# A minibinder against the KH-like domain of Der

The target is the KH-like domain of the GTPase Der from Chlamydia trachomatis serovar L2b.

Target sequence: TKLSTSLVNKVLASAMQRHHPQVINGKRLRIYYAIHKTTTPFTFLLFINSNSLLTKPYELYLKNTLKAAFNLYRVPFDLEYKAKP

Starting binder, 92 residues: SEAMRRAKRLAAKAMRMLRNGEEDIDPGEALLFREFAKLVDAYERSTDPAERRELADAIEELYDFVQDAIDAAKERERRRRARGLPPPAANQ

The site is mainly a face of β-strands, where the binder's second and third helices cover target Tyr32, Tyr33, Ile35 and Phe47. Around these lie the target's basic Arg30 and Lys37 and its C-terminal stretch, Lys82 to Pro85. All structures and outcomes here are computed predictions, not measurements. Each trial makes one substitution in the template, the best design so far.

## The helices over the strand face

Trial 1 changes binder Phe65 to Glu, and predicted binding is sharply down. From helix 3, the phenylalanine rests against target Tyr32, Phe47 and Lys82 through Pro85. The variant cannot be placed reliably, plausibly because a carboxylate is costly to bury where the ring sat.

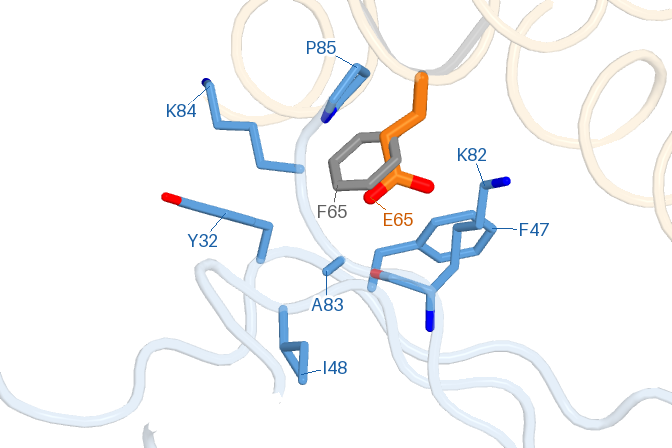
Phe65 (gray) to Glu (orange), overlaid on the earlier pose, with target residues including Tyr32 and Phe47 in blue. Throughout, dashed lines are the polar contacts of just the one model drawn; the discussion ignores those that don't recur across predictions.

In trial 2, binder Glu61 to Phe appears to compromise modelled binding. The glutamate, also on helix 3, forms a salt bridge with target Arg30 and touches Tyr32. Phenylalanine cannot keep that charge pair, though the variant's pose is too uncertain to show what it does instead.

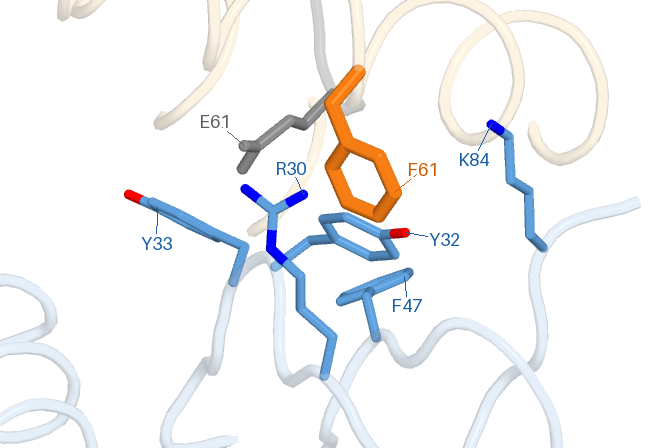
Glu61 to Phe, near target Arg30, Tyr32 and Tyr33.

Trial 3, binder Leu31 to Tyr, is predicted to bind far more weakly than the template. This helix 2 leucine lies against target Ile35 and Lys37. No dependable pose emerges for tyrosine, whose larger, more polar side chain may not fit there.

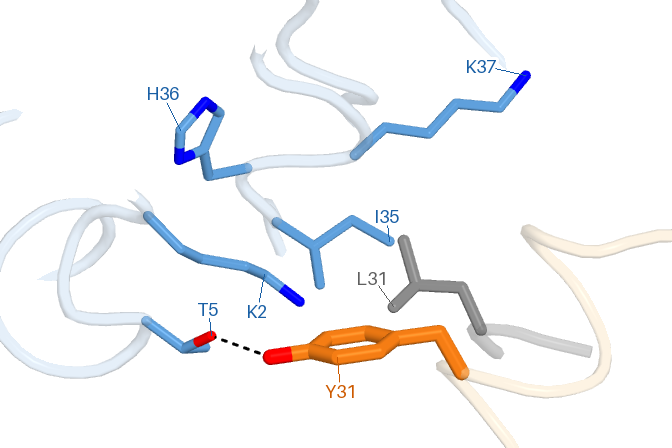
Leu31 to Tyr, near target Ile35, His36 and Lys37.

It seems from trial 4 that binder Phe65 to Thr is very unfavorable to predicted binding. The complex is uncertain, but a short, branched side chain presumably cannot span target Tyr32, Phe47 and the C-terminal stretch as the ring does.

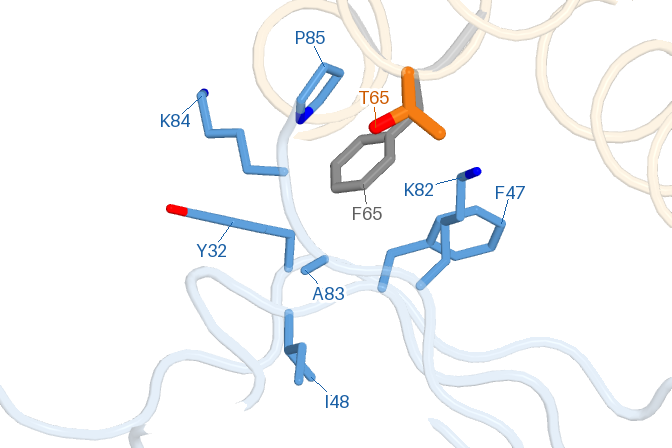
Phe65 to Thr, overlaid on the earlier pose beside target Tyr32 and Phe47.

In trial 5, the binder Glu35 to Asp variant is modelled as about as good a binder as the template, and is not kept. On helix 2, glutamate contacts target Tyr33 and Ile35; the shorter aspartate leaves Ile35 but hydrogen-bonds to Tyr33. Binder Leu39 also loses target Tyr33, and binder Leu62 loses target Phe47. The new bond may offset the lost packing.

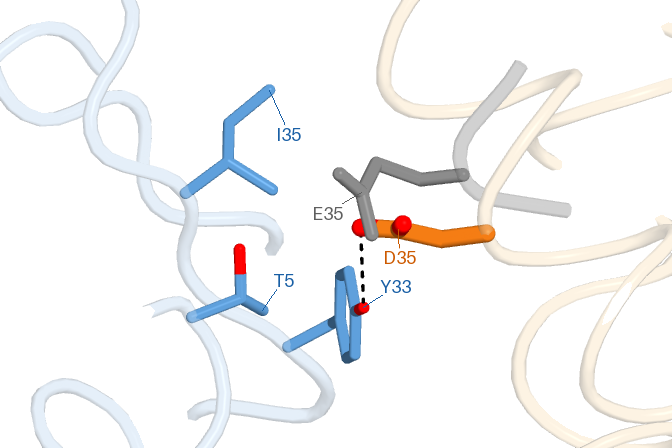
Glu35 to Asp, near target Thr5, Tyr33 and Ile35.

One would expect the trial 6 variant, binder Phe65 to Asp, to bind far more weakly than the template. No trustworthy pose is found. Nearby target Lys82 and Lys84 apparently offer an acid too little to repay the loss of aromatic packing.

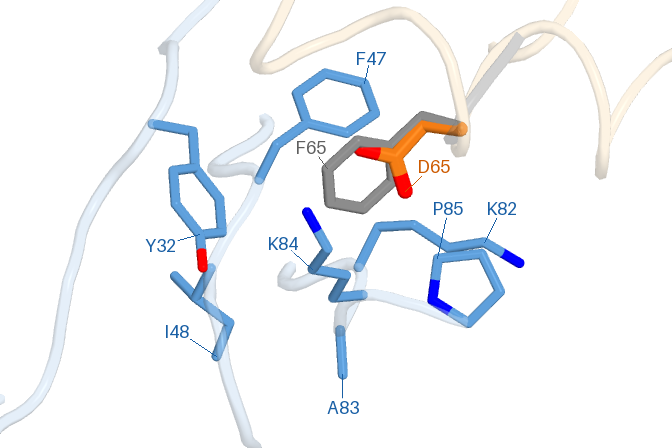
Phe65 to Asp, overlaid on the earlier pose beside target Phe47, Lys82 and Lys84.

For trial 7, binder Glu61 to Arg, predicted binding is sharply up, and this becomes the template. The salt bridge to target Arg30 and packing against Tyr32 give way to a hydrogen bond with the Tyr32 backbone. Salt bridges appear from binder Asp26, Glu54 and Asp68 to target Lys82, Lys10 and Lys84, respectively, while binder Leu62 leaves target Phe47 and binder Phe65 leaves target Pro85. The long hydrogen-bond donor may let the whole binder settle where its acids reach those lysines.

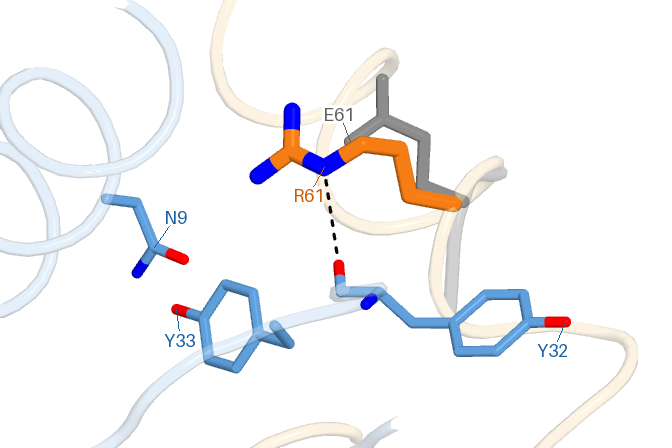
Glu61 to Arg, with the old binder overlaid on the new pose, near target Asn9, Tyr32 and Tyr33.

In trial 8, binder Phe65 to Glu, now alongside Arg61, appears to compromise modelled binding severely. Without the ring against target Tyr32, Phe47 and Lys82 through Lys84, the binder has no convincing placement. The added polar contacts seem unable to replace it.

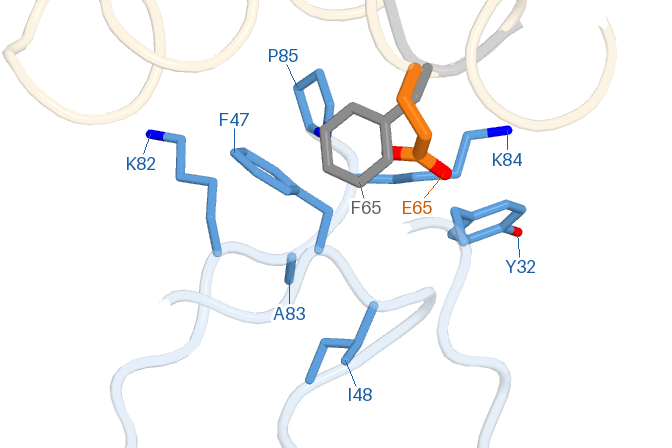
Phe65 to Glu, overlaid on the earlier pose beside target Tyr32, Phe47 and Lys84.

## Helix 3, from target Tyr32 to the C-terminal stretch

Trial 9, binder Asp68 to Pro, gives weaker predicted binding than the template. Proline keeps the contact with target Pro85 but forfeits the salt bridge to Lys84. Lacking a backbone NH, it may also strain helix 3.

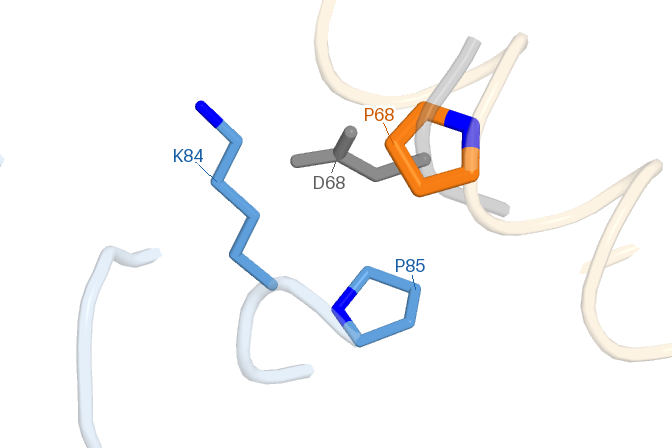
Asp68 to Pro, near target Lys84 and Pro85.

In trial 10, binder Arg61 to Tyr seems strongly unfavorable to computed binding. Tyrosine hydrogen-bonds to target Arg30 and leans on Tyr32, but the backbone bond is gone. Binder Leu62 and Phe65 recover their earlier contacts, while binder Asp26 and Asp68 lose their salt bridges and Ala72 leaves target Pro85. This suggests a slide back toward the starting arrangement.

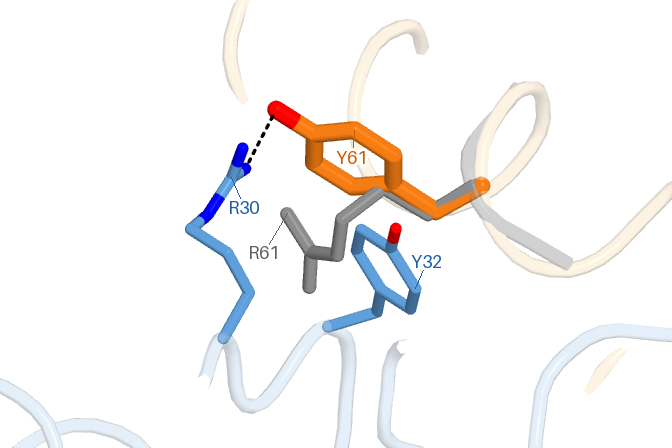
Arg61 to Tyr, with the old binder overlaid on the new pose, near target Arg30 and Tyr32.

The trial 11 variant, binder Phe65 to Trp, is predicted to bind about as well as the template, so Phe65 stays. Tryptophan preserves the ring's contacts, reaches target Pro85 and hydrogen-bonds to the backbone of target Ile48. These additions bring no clear gain, suggesting that aromatic packing is what matters.

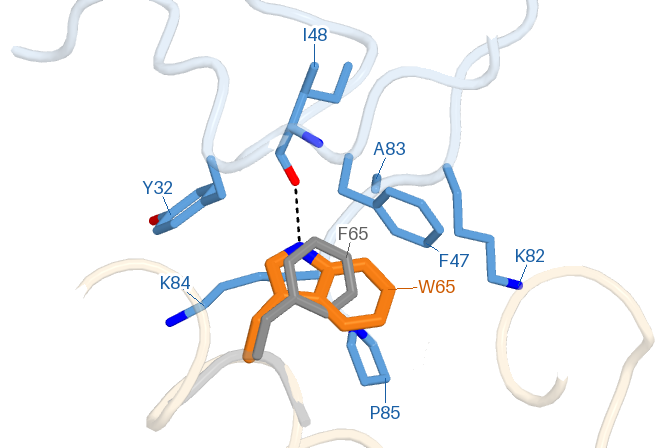
Phe65 to Trp, near target Tyr32, Phe47, Ile48 and Pro85.

One would expect binder Arg61 to Val, trial 12, to weaken binding. Valine touches target Tyr32, but its side chain cannot donate the backbone hydrogen bond. The salt bridges that came with arginine disappear, and restored packing by binder Leu62 and Phe65 apparently does not compensate.

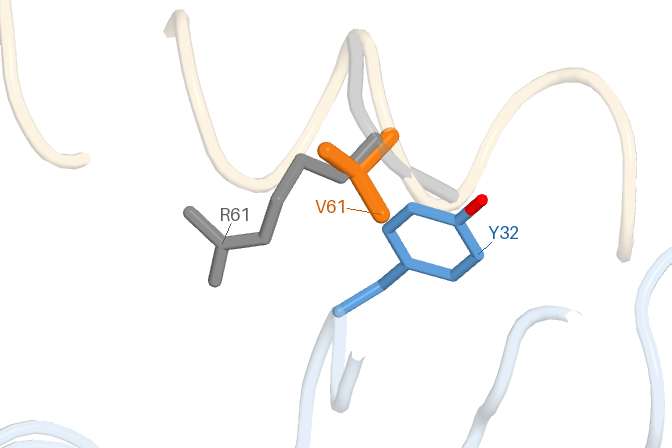
Arg61 to Val, with the old binder overlaid on the new pose, near target Tyr32.

For trial 13, binder Ala69 to Thr, predicted binding is up, and the substitution joins Arg61 in the template. Both side chains only graze target Pro85 from helix 3, so the contacts do not explain the gain.

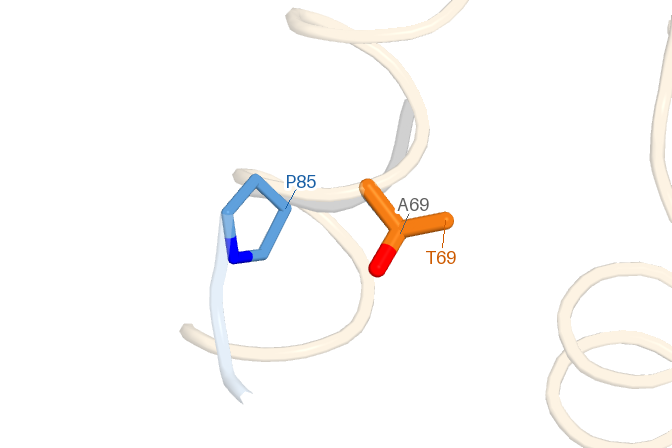
Ala69 to Thr, near target Pro85.

## Around the target's tyrosines and Lys82, and a binder loop

In trial 14, binder Glu35 to Tyr appears to impair modelled binding. In this template, the glutamate hydrogen-bonds to target Tyr33 and lies against Tyr33 and Ile35. Tyrosine keeps the packing but loses the bond, and binder Leu39 parts from Tyr33. Since aspartate made such a bond and was tolerated, the polar contact probably counts.

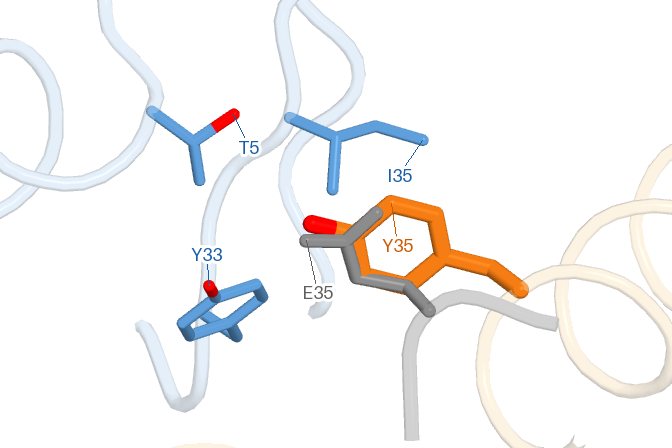
Glu35 to Tyr, near target Thr5, Tyr33 and Ile35.

Trial 15, binder Glu29 to Lys, is predicted to bind more weakly than the template. A salt bridge from helix 2 to target Lys82 becomes a glancing contact between like charges, which likely accounts for the loss.

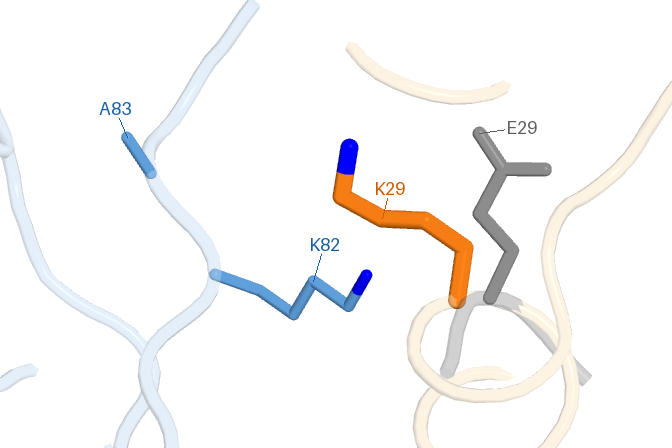
Glu29 to Lys, near target Lys82 and Ala83.

It seems from trial 16 that binder Arg61 to His is unfavorable to predicted binding. Histidine only brushes target Arg30 and Tyr32, and is probably too short to make arginine's backbone bond. Binder Glu35 also loses its hydrogen bond to target Tyr33.

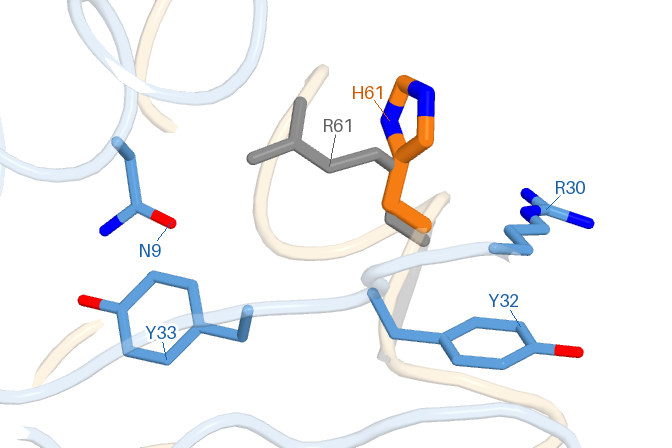
Arg61 to His, near target Arg30, Tyr32 and Tyr33.

In trial 17, the binder Gly28 to Lys variant is modelled as the stronger binder and becomes the template. Glycine, on helix 2, scarcely reaches target Leu45 and Phe47. Lysine lies along target Leu45, Glu80 and Lys82 and hydrogen-bonds to the Tyr81 backbone. It appears to fill unused space, and replacing glycine may also steady the helix.

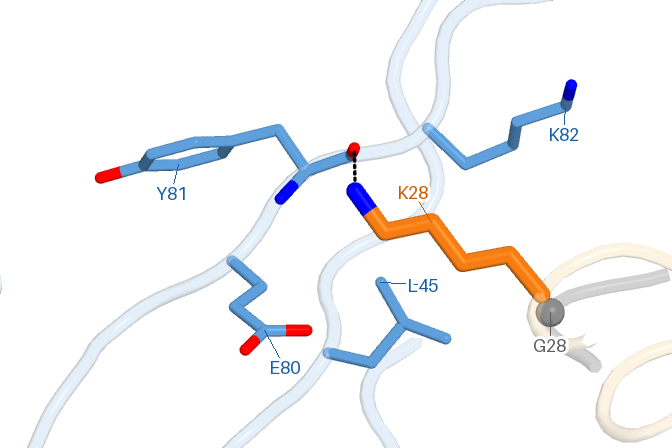
Gly28 to Lys, near target Leu45, Glu80, Tyr81 and Lys82.

One would expect the trial 18 variant, binder Glu23 to Gly, to bind about as tightly as the template, which is retained. Neither residue at this loop position makes lasting contact with the target. Binder Leu31 loses its contact with target Ile35, at no evident cost.

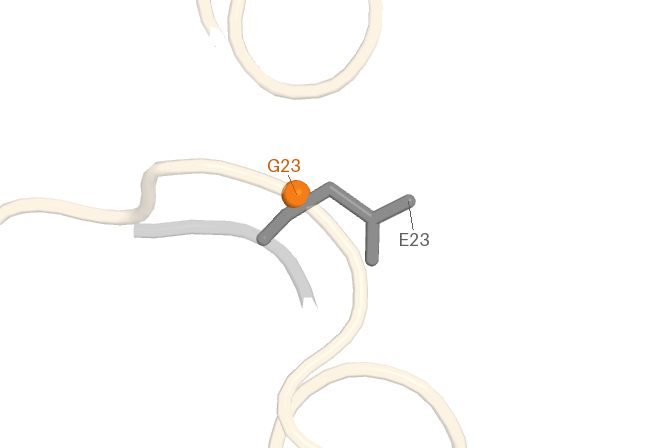
Glu23 to Gly, with no target residue close enough to draw.

## The whole interface

The best design carries Gly28 to Lys, Glu61 to Arg and Ala69 to Thr. It is predicted to bind far better than the start, with a confidently modelled interface.

Final sequence: SEAMRRAKRLAAKAMRMLRNGEEDIDPKEALLFREFAKLVDAYERSTDPAERRELADAIERLYDFVQDTIDAAKERERRRRARGLPPPAANQ

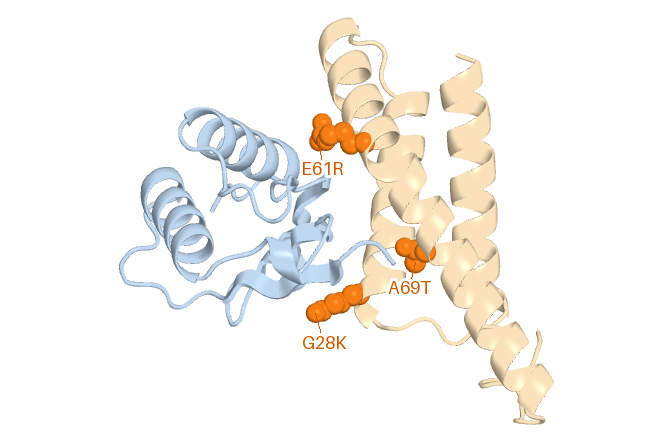
The final complex, with the target pale blue, the binder pale orange and the changed side chains Lys28, Arg61 and Thr69 as orange spheres.

The predictions favor a large aromatic residue, Phe or Trp, at binder position 65, against target Tyr32 and Phe47. Leucine suits position 31, beside target Ile35. Binder Leu32, Leu39 and Leu62 extend this nonpolar surface, though they were not varied.

Around that core, the predictions favor long donors that reach the target's backbone: binder Arg61 to target Tyr32, and binder Lys28 to target Tyr81. Acids at binder positions 26, 29, 54 and 68 pair with target lysines, and Glu or Asp at 35 hydrogen-bonds to target Tyr33. Threonine is preferred to alanine at 69, for no visible reason.

They disfavor small or acidic residues at binder position 65, tyrosine at 31 or 35, lysine at 29, proline at 68, and every alternative to arginine tried at 61. Charge is best judged locally, since lysine is predicted to help at position 28 and to hurt one residue along.